Scientist: The site I'm looking at poses a mixed chemical problem. It has a greasy patch of methionine, leucine, isoleucine and valine, with an arginine at one edge and a pair of glutamates at the other. A binder has to bury the grease without leaving either kind of charge unanswered. The target is the LexA repressor from Bacillaceae, which in bacteria holds the DNA-damage response genes in check. Structures and outcomes alike are computed: each edit's effect comes from comparing how a structure prediction model scores the interfaces, not from a measurement. Whether any of these designs really binds is unknown.
Target, LexA repressor: MNTTKRNILMFITNYIEEHGYSPSFREVGEAVGLLSTSSIHHHLTALKKSGYITFIERSPRTIRILKV
Starting binder, a 94-residue minibinder: SKREEENAERAFEAFMLMGRDSRRIRKESAEIGRKFFKIAKKVYKAVDAGDPKRLKKAIKEAKKLAKKAKGKARKIIEKRIKHLEEILKKVEAQ

Here is the predicted structure of the unmutated complex.
């Protein structure tokens, strides 16, 4: 798994542990240095297709960690 | 380097497993689960750096936390400690 995808998953995990709810896509992008909406959506979609996460399209704060 | 990438992958895997452990522990004790996740962050940094002394310290903290934990939470922590001791052997062998 590449470094960006690892950093995304670690950020989401830490965020959920600290807040009790999912980060927004914007917060994920800002944390890992992905400034465009399409770039963060692309990476999150790839993680979803690989089975690491789920999220609901167009519904904020719906990311869940599925596997480790 | 190849060594640095191997350390990063081990650190990532351990961190993600311990995050899952933390959520399971929280179902029995929010305090124990929160403390366990703080240890997970220390484990990540120690393994990523390939630093056996820091990893030993984090394992010692996990052992102390396990003694405070009860039931399923203690068993989860004890199982993870065994896994972390296996990681320590690999870090020491580098």
């Amino acid at each position: 798994m590449n470094t960006t995808k690892r950093n995304i998953l670690m950020f989401i995990t830490n965020y959920i542990e600290e807040h009790g709810y999912s980060p927004s896509f914007r917060e994920v992008g800002e944390a890992v240095g992905l400034l465009s909406t399409s770039s963060i959506h692309h990476h999150l979609t790839a993680l979803k297709k690989s089975g690491y996460i789920t999220f609901i399209e167009r519904s904020p704060r719906t990311i869940r960690i599925l596997k480790v | 380097s190849k060594r640095e990438e191997e350390n990063a992958e081990r650190a990532f895997e351990a961190f993600m497993l311990m995050g899952r452990d933390s959520r399971r522990i929280r179902k029995e004790s929010a305090e124990i689960g929160r403390k366990f996740f703080k240890i997970a962050k220390k484990v990540y940094k120690a393994v990523d750096a390939g630093d056996p002394k820091r990893l030993k310290k984090a394992i010692k903290e996990a052992k102390k936390l396990a003694k405070k934990a009860k039931g399923k939470a203690r068993k989860i922590i004890e199982k993870r400690i065994k896994h972390l001791e296996e990681i320590l052997k690999k870090v020491e062998a580098q």
What does the starting binder put against the site?

Colleague: Mostly its first helix. In the predicted complex, the binder's Phe12, Phe15, Met16 and Leu17 cover the greasy patch, which includes the target's Leu9, Met10, Ile65 and Val68. Binder Glu9 pairs with target Arg6, and binder Ser22 and Arg26 reach target Glu17. From the second helix, Phe37 lies against target Thr13, Asn14 and Glu17, and Tyr44 touches Met10. That design is the first reference.

Scientist: Take the candidate with p.Glu5His, p.Phe12Asn and p.Phe37Leu. Would this variant outcompete the reference for the target?

Colleague: No, plausibly it would lose, and by a wide margin. In the reference, Phe12 on helix 1 covers target Met1, Arg6, Leu9 and Met10, while Phe37 on helix 2 covers Thr13, Asn14 and Glu17. Glu5 has no steady contact. The model can't place the variant with confidence, so its new contacts can't be read. Asn is small and polar, which probably suits a greasy patch poorly, but the three edits came together and the blame can't be divided. The reference stands.

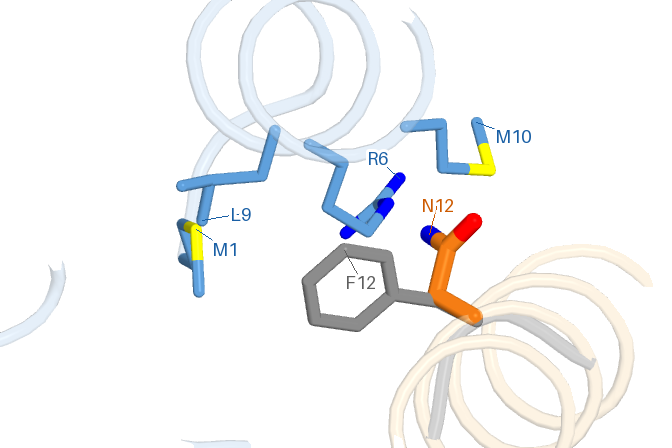
Close-up of p.Phe12Asn, laid onto the earlier design's pose, with the old side chain gray, the new one orange, and target residues Met1, Arg6, Leu9 and Met10 blue. Throughout, dashed lines are the polar contacts of just the one model drawn; the text goes by what most predictions agree on, which may be fewer bonds.

Scientist: Quick sanity check on p.Glu13Lys, p.Arg24Lys and p.Arg54Lys together: gain, loss, or wash?

Colleague: Gain, and a large one by prediction. All three edits carry forward into a new reference. Yet none of these positions, two on helix 1 and one on helix 3, steadily touches the target before or after. Two of the edits keep a positive charge, and p.Glu13Lys turns a negative one positive. The contacts don't explain the improvement, and nothing here says which edit matters.

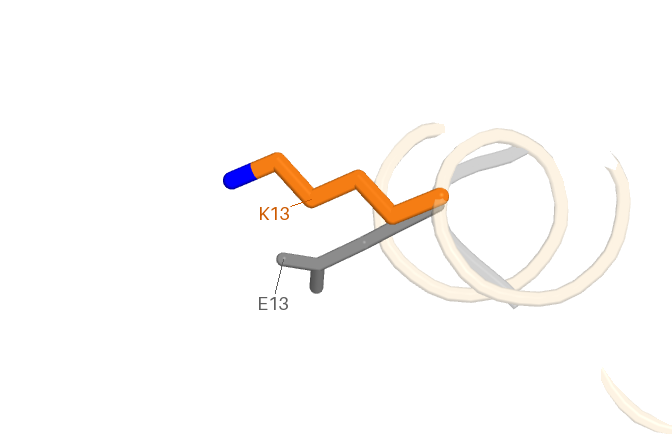
Close-up of p.Glu13Lys, with no target residue close enough to be drawn.

Scientist: Were the binder to carry p.Arg34Leu, how would it fare against the target relative to the reference?

Colleague: Likely worse than the reference, by a plain step rather than a collapse. Arg34 sits on helix 2 and only grazes target Glu17; Leu34 has no steady contact at all. A positive side chain near a glutamate is probably mildly useful, and leucine has no charge to offer. The edit is dropped.

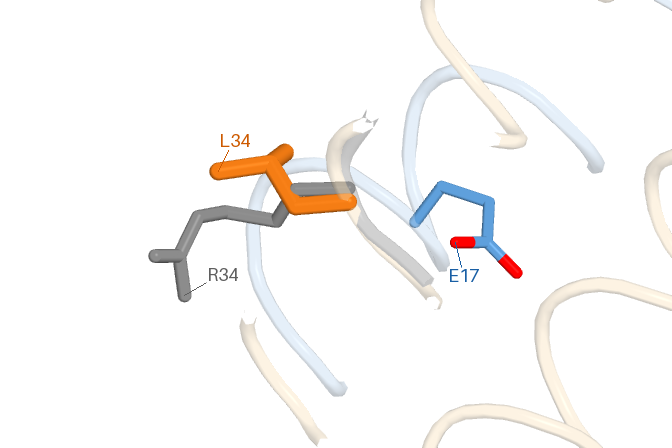
Close-up of p.Arg34Leu on the binder, with target residue Glu17.

Scientist: Can you tell me whether predicted binding gets worse or better with the p.Arg26Lys variant?

Colleague: Worse, most likely, and by a lot. Arg26, on helix 1, forms a salt bridge with target Glu17, and Lys26 is modelled forming one too. The charge is kept, so charge alone can't account for the drop. Arginine has a larger, flatter charged group than lysine, which may matter here, but the listed contacts don't show why. Arg26 stays.

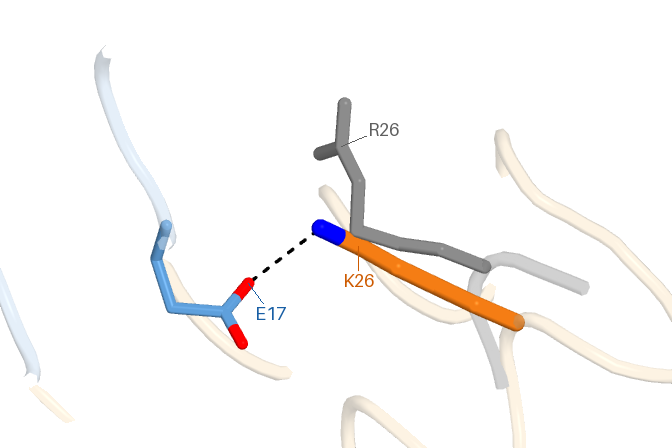
Close-up of p.Arg26Lys on the binder, with target residue Glu17.

Scientist: Next candidate: p.Phe12Val with p.Arg26His. Would it outcompete the reference?

Colleague: Plausibly not; it is predicted to lose heavily. Phe12 spans target Met1, Arg6, Leu9 and Met10, and Arg26 holds its salt bridge to Glu17. With both changed, the predicted complex is too uncertain to read contacts from. Valine is still greasy but much smaller than phenylalanine, so it probably fills less of the patch. Histidine is a less dependable positive charge than arginine. Either edit could be responsible, and the reference is unchanged.

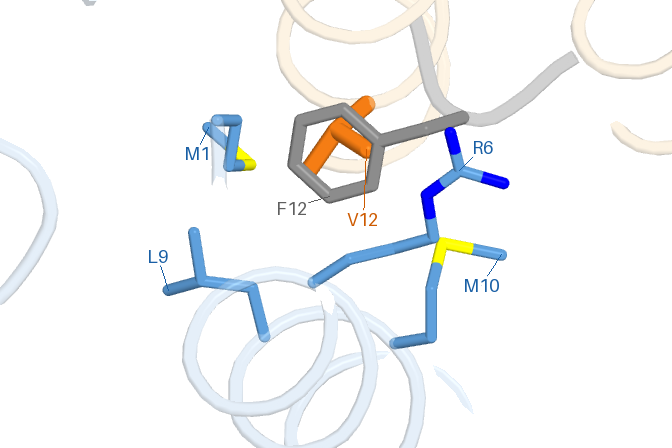
Close-up of p.Phe12Val on the binder, with target residues Met1, Arg6, Leu9 and Met10.

Scientist: Quick check on p.Glu9Ile plus p.Ser22Thr: gain, loss, or wash?

Colleague: Gain, a plain one in the predictions, and both edits carry forward. It comes despite lost polar contacts. Glu9 had a salt bridge to target Arg6, and Ile9 just brushes that residue. Ser22 had a hydrogen bond to target Glu17, and Thr22 makes only slight contact with it. Elsewhere, binder Arg20 now lies against target Val68. That added contact may help, but the contacts don't fully explain the gain, and the pair can't be separated.

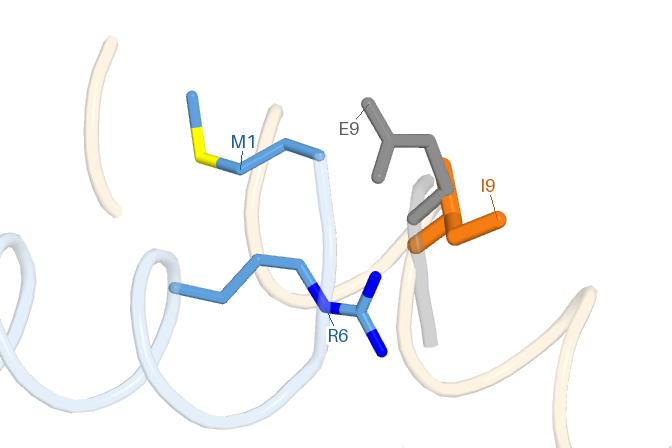
Close-up of p.Glu9Ile on the binder, with target residues Met1 and Arg6.

Scientist: Were the binder to carry p.Ala8Gln, p.Arg20Lys and p.Arg26Glu, how would it fare?

Colleague: Likely far worse than the reference. All three positions are on helix 1. Ala8 makes slight contact with target Arg6, Arg20 rests on Val68, and Arg26 pairs with Glu17. The variant's pose isn't trustworthy enough to say what replaces them. The likeliest problem is p.Arg26Glu, which sets a negative charge where a positive one faced the target's glutamate, though the other two edits can't be cleared. None is kept.

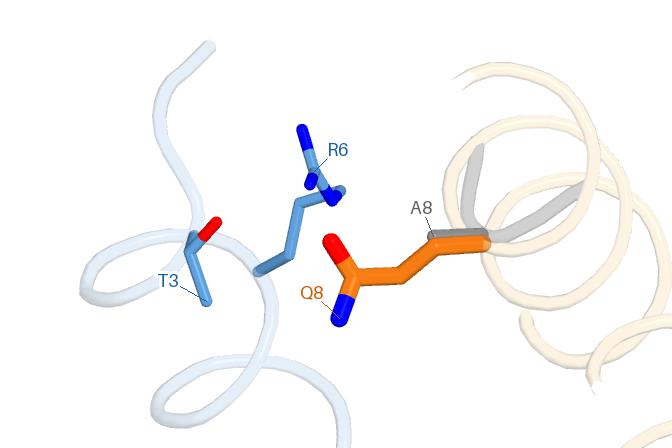
Close-up of p.Ala8Gln, laid onto the earlier design's pose, with target residues Thr3 and Arg6.

Scientist: And p.Phe37Trp by itself: does predicted binding get worse or better?

Colleague: Better, most likely, by a plain margin, and Trp37 joins the reference. On helix 2, Phe37 lay against target Thr13, Asn14 and Glu17. Trp37 keeps all three and adds a hydrogen bond to Asn14. Tryptophan is larger than phenylalanine and carries a polar N-H, which probably suits a spot with polar neighbors. Two other contacts appear as well: binder Phe15 reaches Asn14, and Arg26 hydrogen-bonds to the backbone of Glu17.

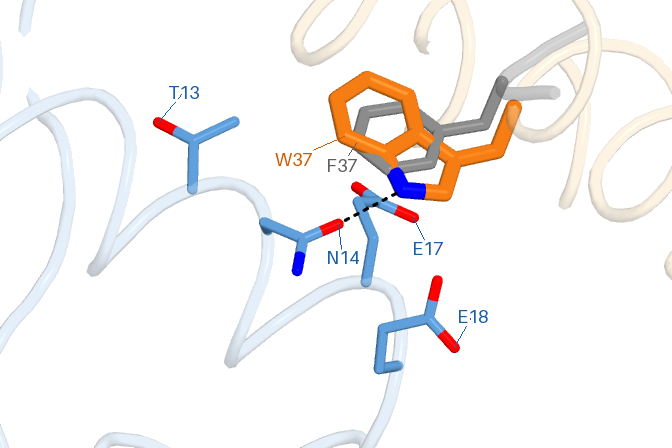
Close-up of p.Phe37Trp on the binder, with target residues Thr13, Asn14, Glu17 and Glu18.

Scientist: With that as the reference, would the p.Arg26Val variant outcompete it?

Colleague: No, plausibly it would lose badly. Arg26 now has two links to target Glu17, a salt bridge and a hydrogen bond to its backbone. Valine can make neither through its side chain, which probably leaves the glutamate unanswered. The model loses confidence in the complex, so no replacement contacts can be named. Arg26 remains.

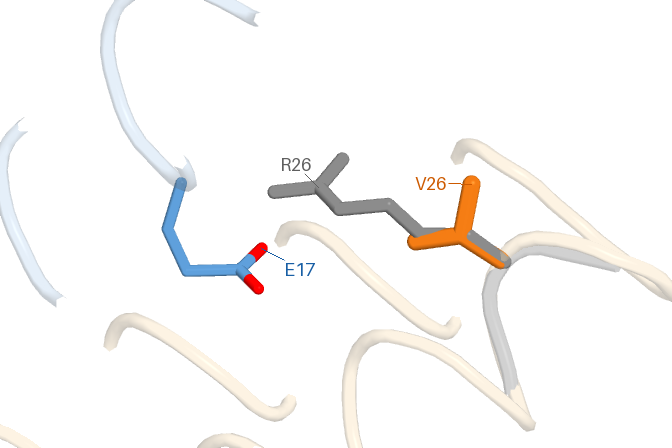
Close-up of p.Arg26Val, laid onto the earlier design's pose, with target residue Glu17.

Scientist: Quick sanity check on p.Glu5Lys: gain, loss, or wash?

Colleague: Loss, and a large one as predicted. Glu5, near the start of helix 1, had no steady contact in the starting design, but in the current reference it forms a salt bridge with target Arg6. Lysine puts a positive charge beside that positive arginine, so repulsion is the likely reason. The variant's placement is too uncertain to confirm it. Glu5 stays.

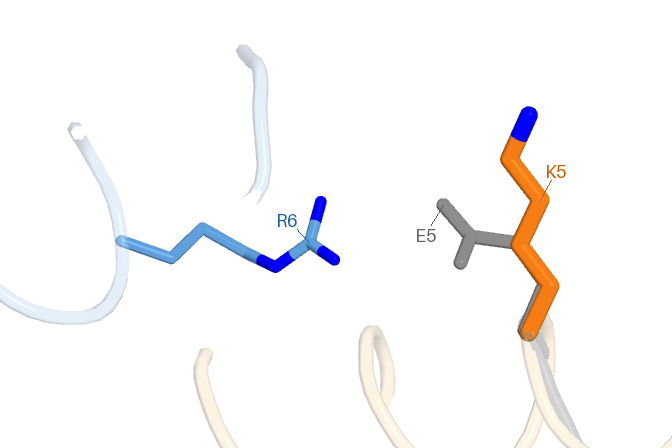
Close-up of p.Glu5Lys, laid onto the earlier design's pose, with target residue Arg6.

Scientist: Were the binder to carry p.Ile9Glu, p.Thr22Arg and p.Arg26Ala, how would it compare?

Colleague: Likely much worse than the reference. Ile9 only skims target Arg6, Thr22 rests against Glu17, and Arg26 holds Glu17 by charge and by hydrogen bond. Nothing in the variant's pose is firm enough to interpret. On paper, Glu9 could pair with Arg6 and Arg22 with Glu17, but any such benefit evidently doesn't rescue the prediction. Removing Arg26's charge may be the main cost, though this candidate can't prove it. All three edits are dropped.

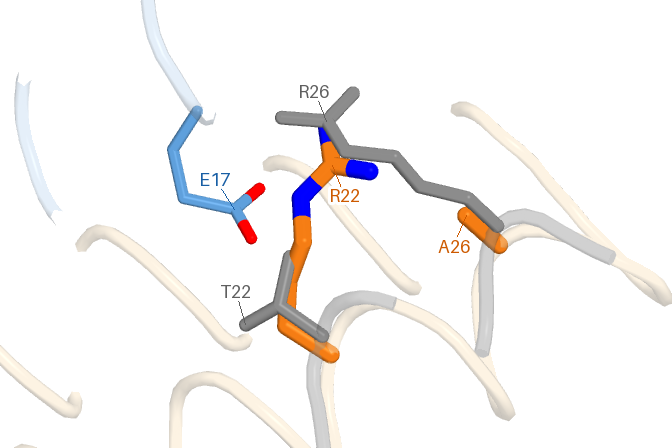
Close-up of p.Thr22Arg and p.Arg26Ala on the binder, with target residue Glu17.

Scientist: Does predicted binding get worse or better with p.Phe15Lys and p.Lys41His?

Colleague: Worse, most likely, and by a large amount. Phe15, in the middle of the helix 1 contact surface, covers target Met10, Thr13 and Asn14. Lys41, on helix 2, forms a salt bridge with Glu18. The model offers no reliable arrangement for the variant. Placing a charged lysine against Met10 is probably costly, and histidine is a weaker partner for a glutamate, but the two effects are tangled. The reference holds.

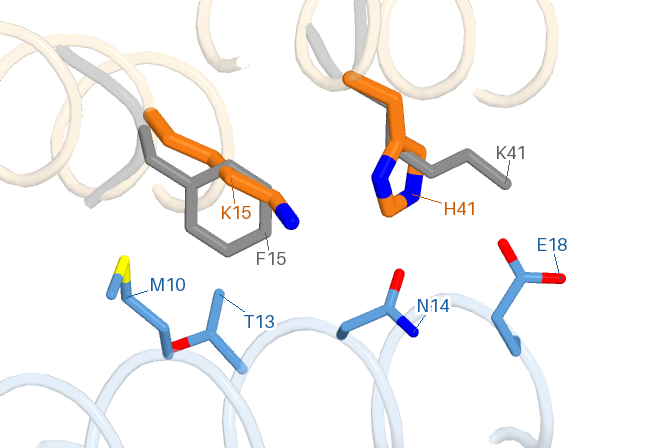
Close-up of p.Phe15Lys and p.Lys41His, laid onto the earlier design's pose, with target residues Met10, Thr13, Asn14 and Glu18.

Scientist: Now p.Phe12Leu alone. Would it outcompete the reference?

Colleague: No, plausibly it would lose by a wide margin. This time the contacts can be read. Leu12 still covers target Arg6, Leu9 and Met10 but no longer reaches Met1. Around it, binder Met16 loses Met10, Arg26 loses its hydrogen bond to the Glu17 backbone, and Trp37 loses Thr13. Two contacts appear, Ala8 on Arg6 and a Trp37 hydrogen bond to Glu18, without making up the difference. Leucine is greasy but smaller and not aromatic, so it probably fills the patch less well. Phe12 stays.

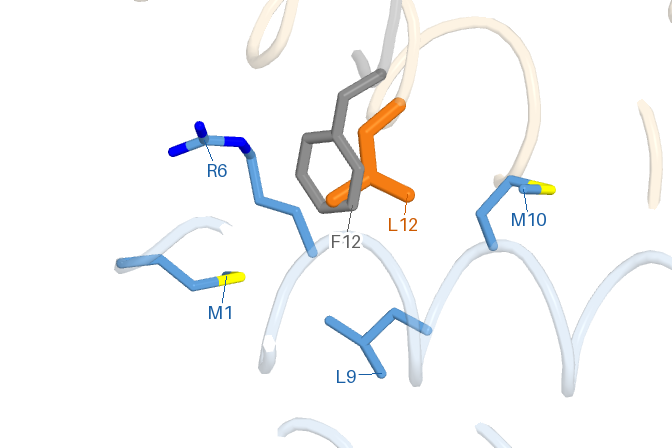
Close-up of p.Phe12Leu on the binder, with target residues Met1, Arg6, Leu9 and Met10.

Scientist: Quick check on p.Phe15Tyr: gain, loss, or wash?

Colleague: Loss, a plain one by prediction rather than a severe one. Phe15 touches target Met10, Thr13 and Asn14, while Tyr15 keeps only Met10. The ring is retained, so the added hydroxyl is the likely culprit, perhaps by shifting how the side chain settles. The reference keeps Phe15.

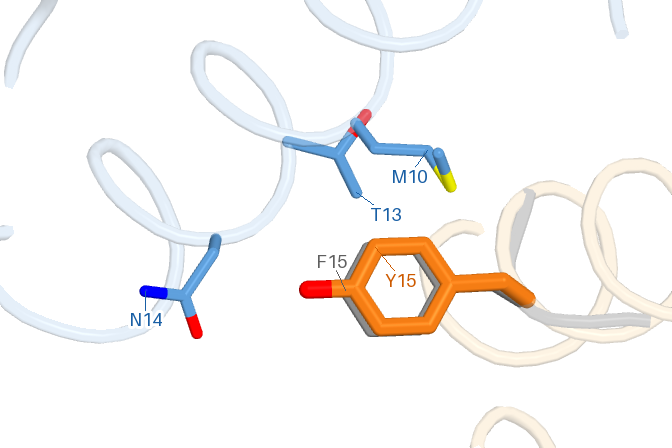
Close-up of p.Phe15Tyr on the binder, with target residues Met10, Thr13 and Asn14.

Scientist: Were the binder to carry p.Arg26Ala and nothing else new, how would it fare?

Colleague: Likely far worse than the reference. Arg26's salt bridge and backbone hydrogen bond to target Glu17 both depend on its side chain, and alanine has nothing to replace them with. The pose again becomes unreliable. So this edit alone is enough for a heavy predicted loss, which fits the earlier candidate that included it. Arg26 is retained.

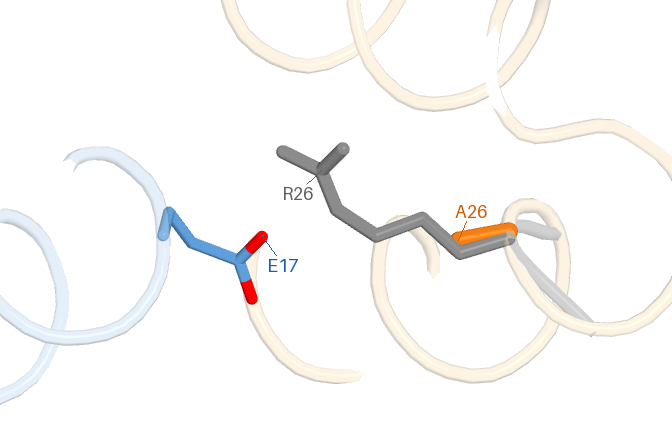
Close-up of p.Arg26Ala, laid onto the earlier design's pose, with target residue Glu17.

Scientist: And p.Phe15Leu, p.Met16Val and p.Lys41His together: worse or better?

Colleague: Worse, most likely, by a large margin. Phe15 covers target Met10, Thr13 and Asn14; Met16 reaches Leu9, Met10, Thr13, Ile65 and Val68; Lys41 pairs with Glu18. The variant has no dependable pose to compare. Both greasy replacements are smaller, so the patch is probably less well filled, and the Glu18 pairing may weaken too. The shares can't be separated, and no edit is kept.

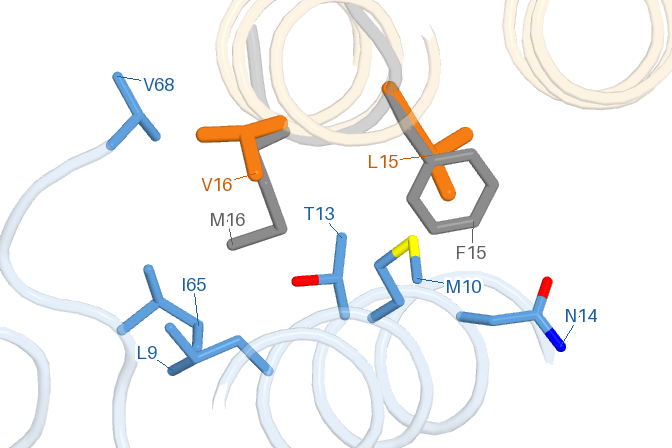
Close-up of p.Phe15Leu and p.Met16Val, laid onto the earlier design's pose, with target residues Leu9, Met10, Thr13, Asn14, Ile65 and Val68.

Scientist: Which design is the best overall, then?

Colleague: The reference that gained p.Phe37Trp. It also carries p.Glu9Ile, p.Glu13Lys, p.Ser22Thr, p.Arg24Lys and p.Arg54Lys. It is predicted to be far better than the starting design, with a confidently modelled interface.
Best design: SKREEENAIRAFKAFMLMGRDTRKIRKESAEIGRKFWKIAKKVYKAVDAGDPKKLKKAIKEAKKLAKKAKGKARKIIEKRIKHLEEILKKVEAQ

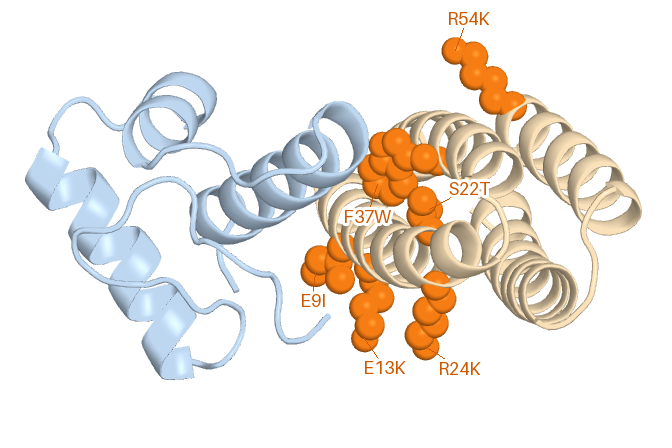
The whole final complex, with the target pale blue, the binder pale orange, and the side chains that differ from the start shown as orange spheres.

Scientist: So what does this target want from a binder?

Colleague: The predictions favor a large greasy face on helix 1, with charges matched at its edges. Position 12 wants phenylalanine: even leucine alone costs a lot. Position 15 also favors phenylalanine, since tyrosine alone is worse. Met16 has the widest reach across the greasy patch, but it was changed only alongside other edits, so its own weight is unsettled.

At the glutamate edge, position 26 wants arginine specifically. Lysine, valine and alanine each lose heavily on their own, even though lysine keeps the charge. Position 37 favors a large aromatic, with tryptophan ahead of phenylalanine beside Thr13 and Asn14. Lys41 pairs sensibly with Glu18, but it was never tested alone.

At the arginine edge, position 5 favors a negative side chain, and lysine there is predicted to be costly. Position 9 seems not to need its charge, since isoleucine came with a gain, though threonine at 22 arrived in the same candidate.

The things to avoid are shrinking or adding polarity to the two phenylalanines, removing Arg26, and setting like charges against Arg6 or, probably, Glu17. One caution remains: the three lysine edits away from the interface came with a large predicted gain that no contact explains, so contacts alone don't tell the whole story.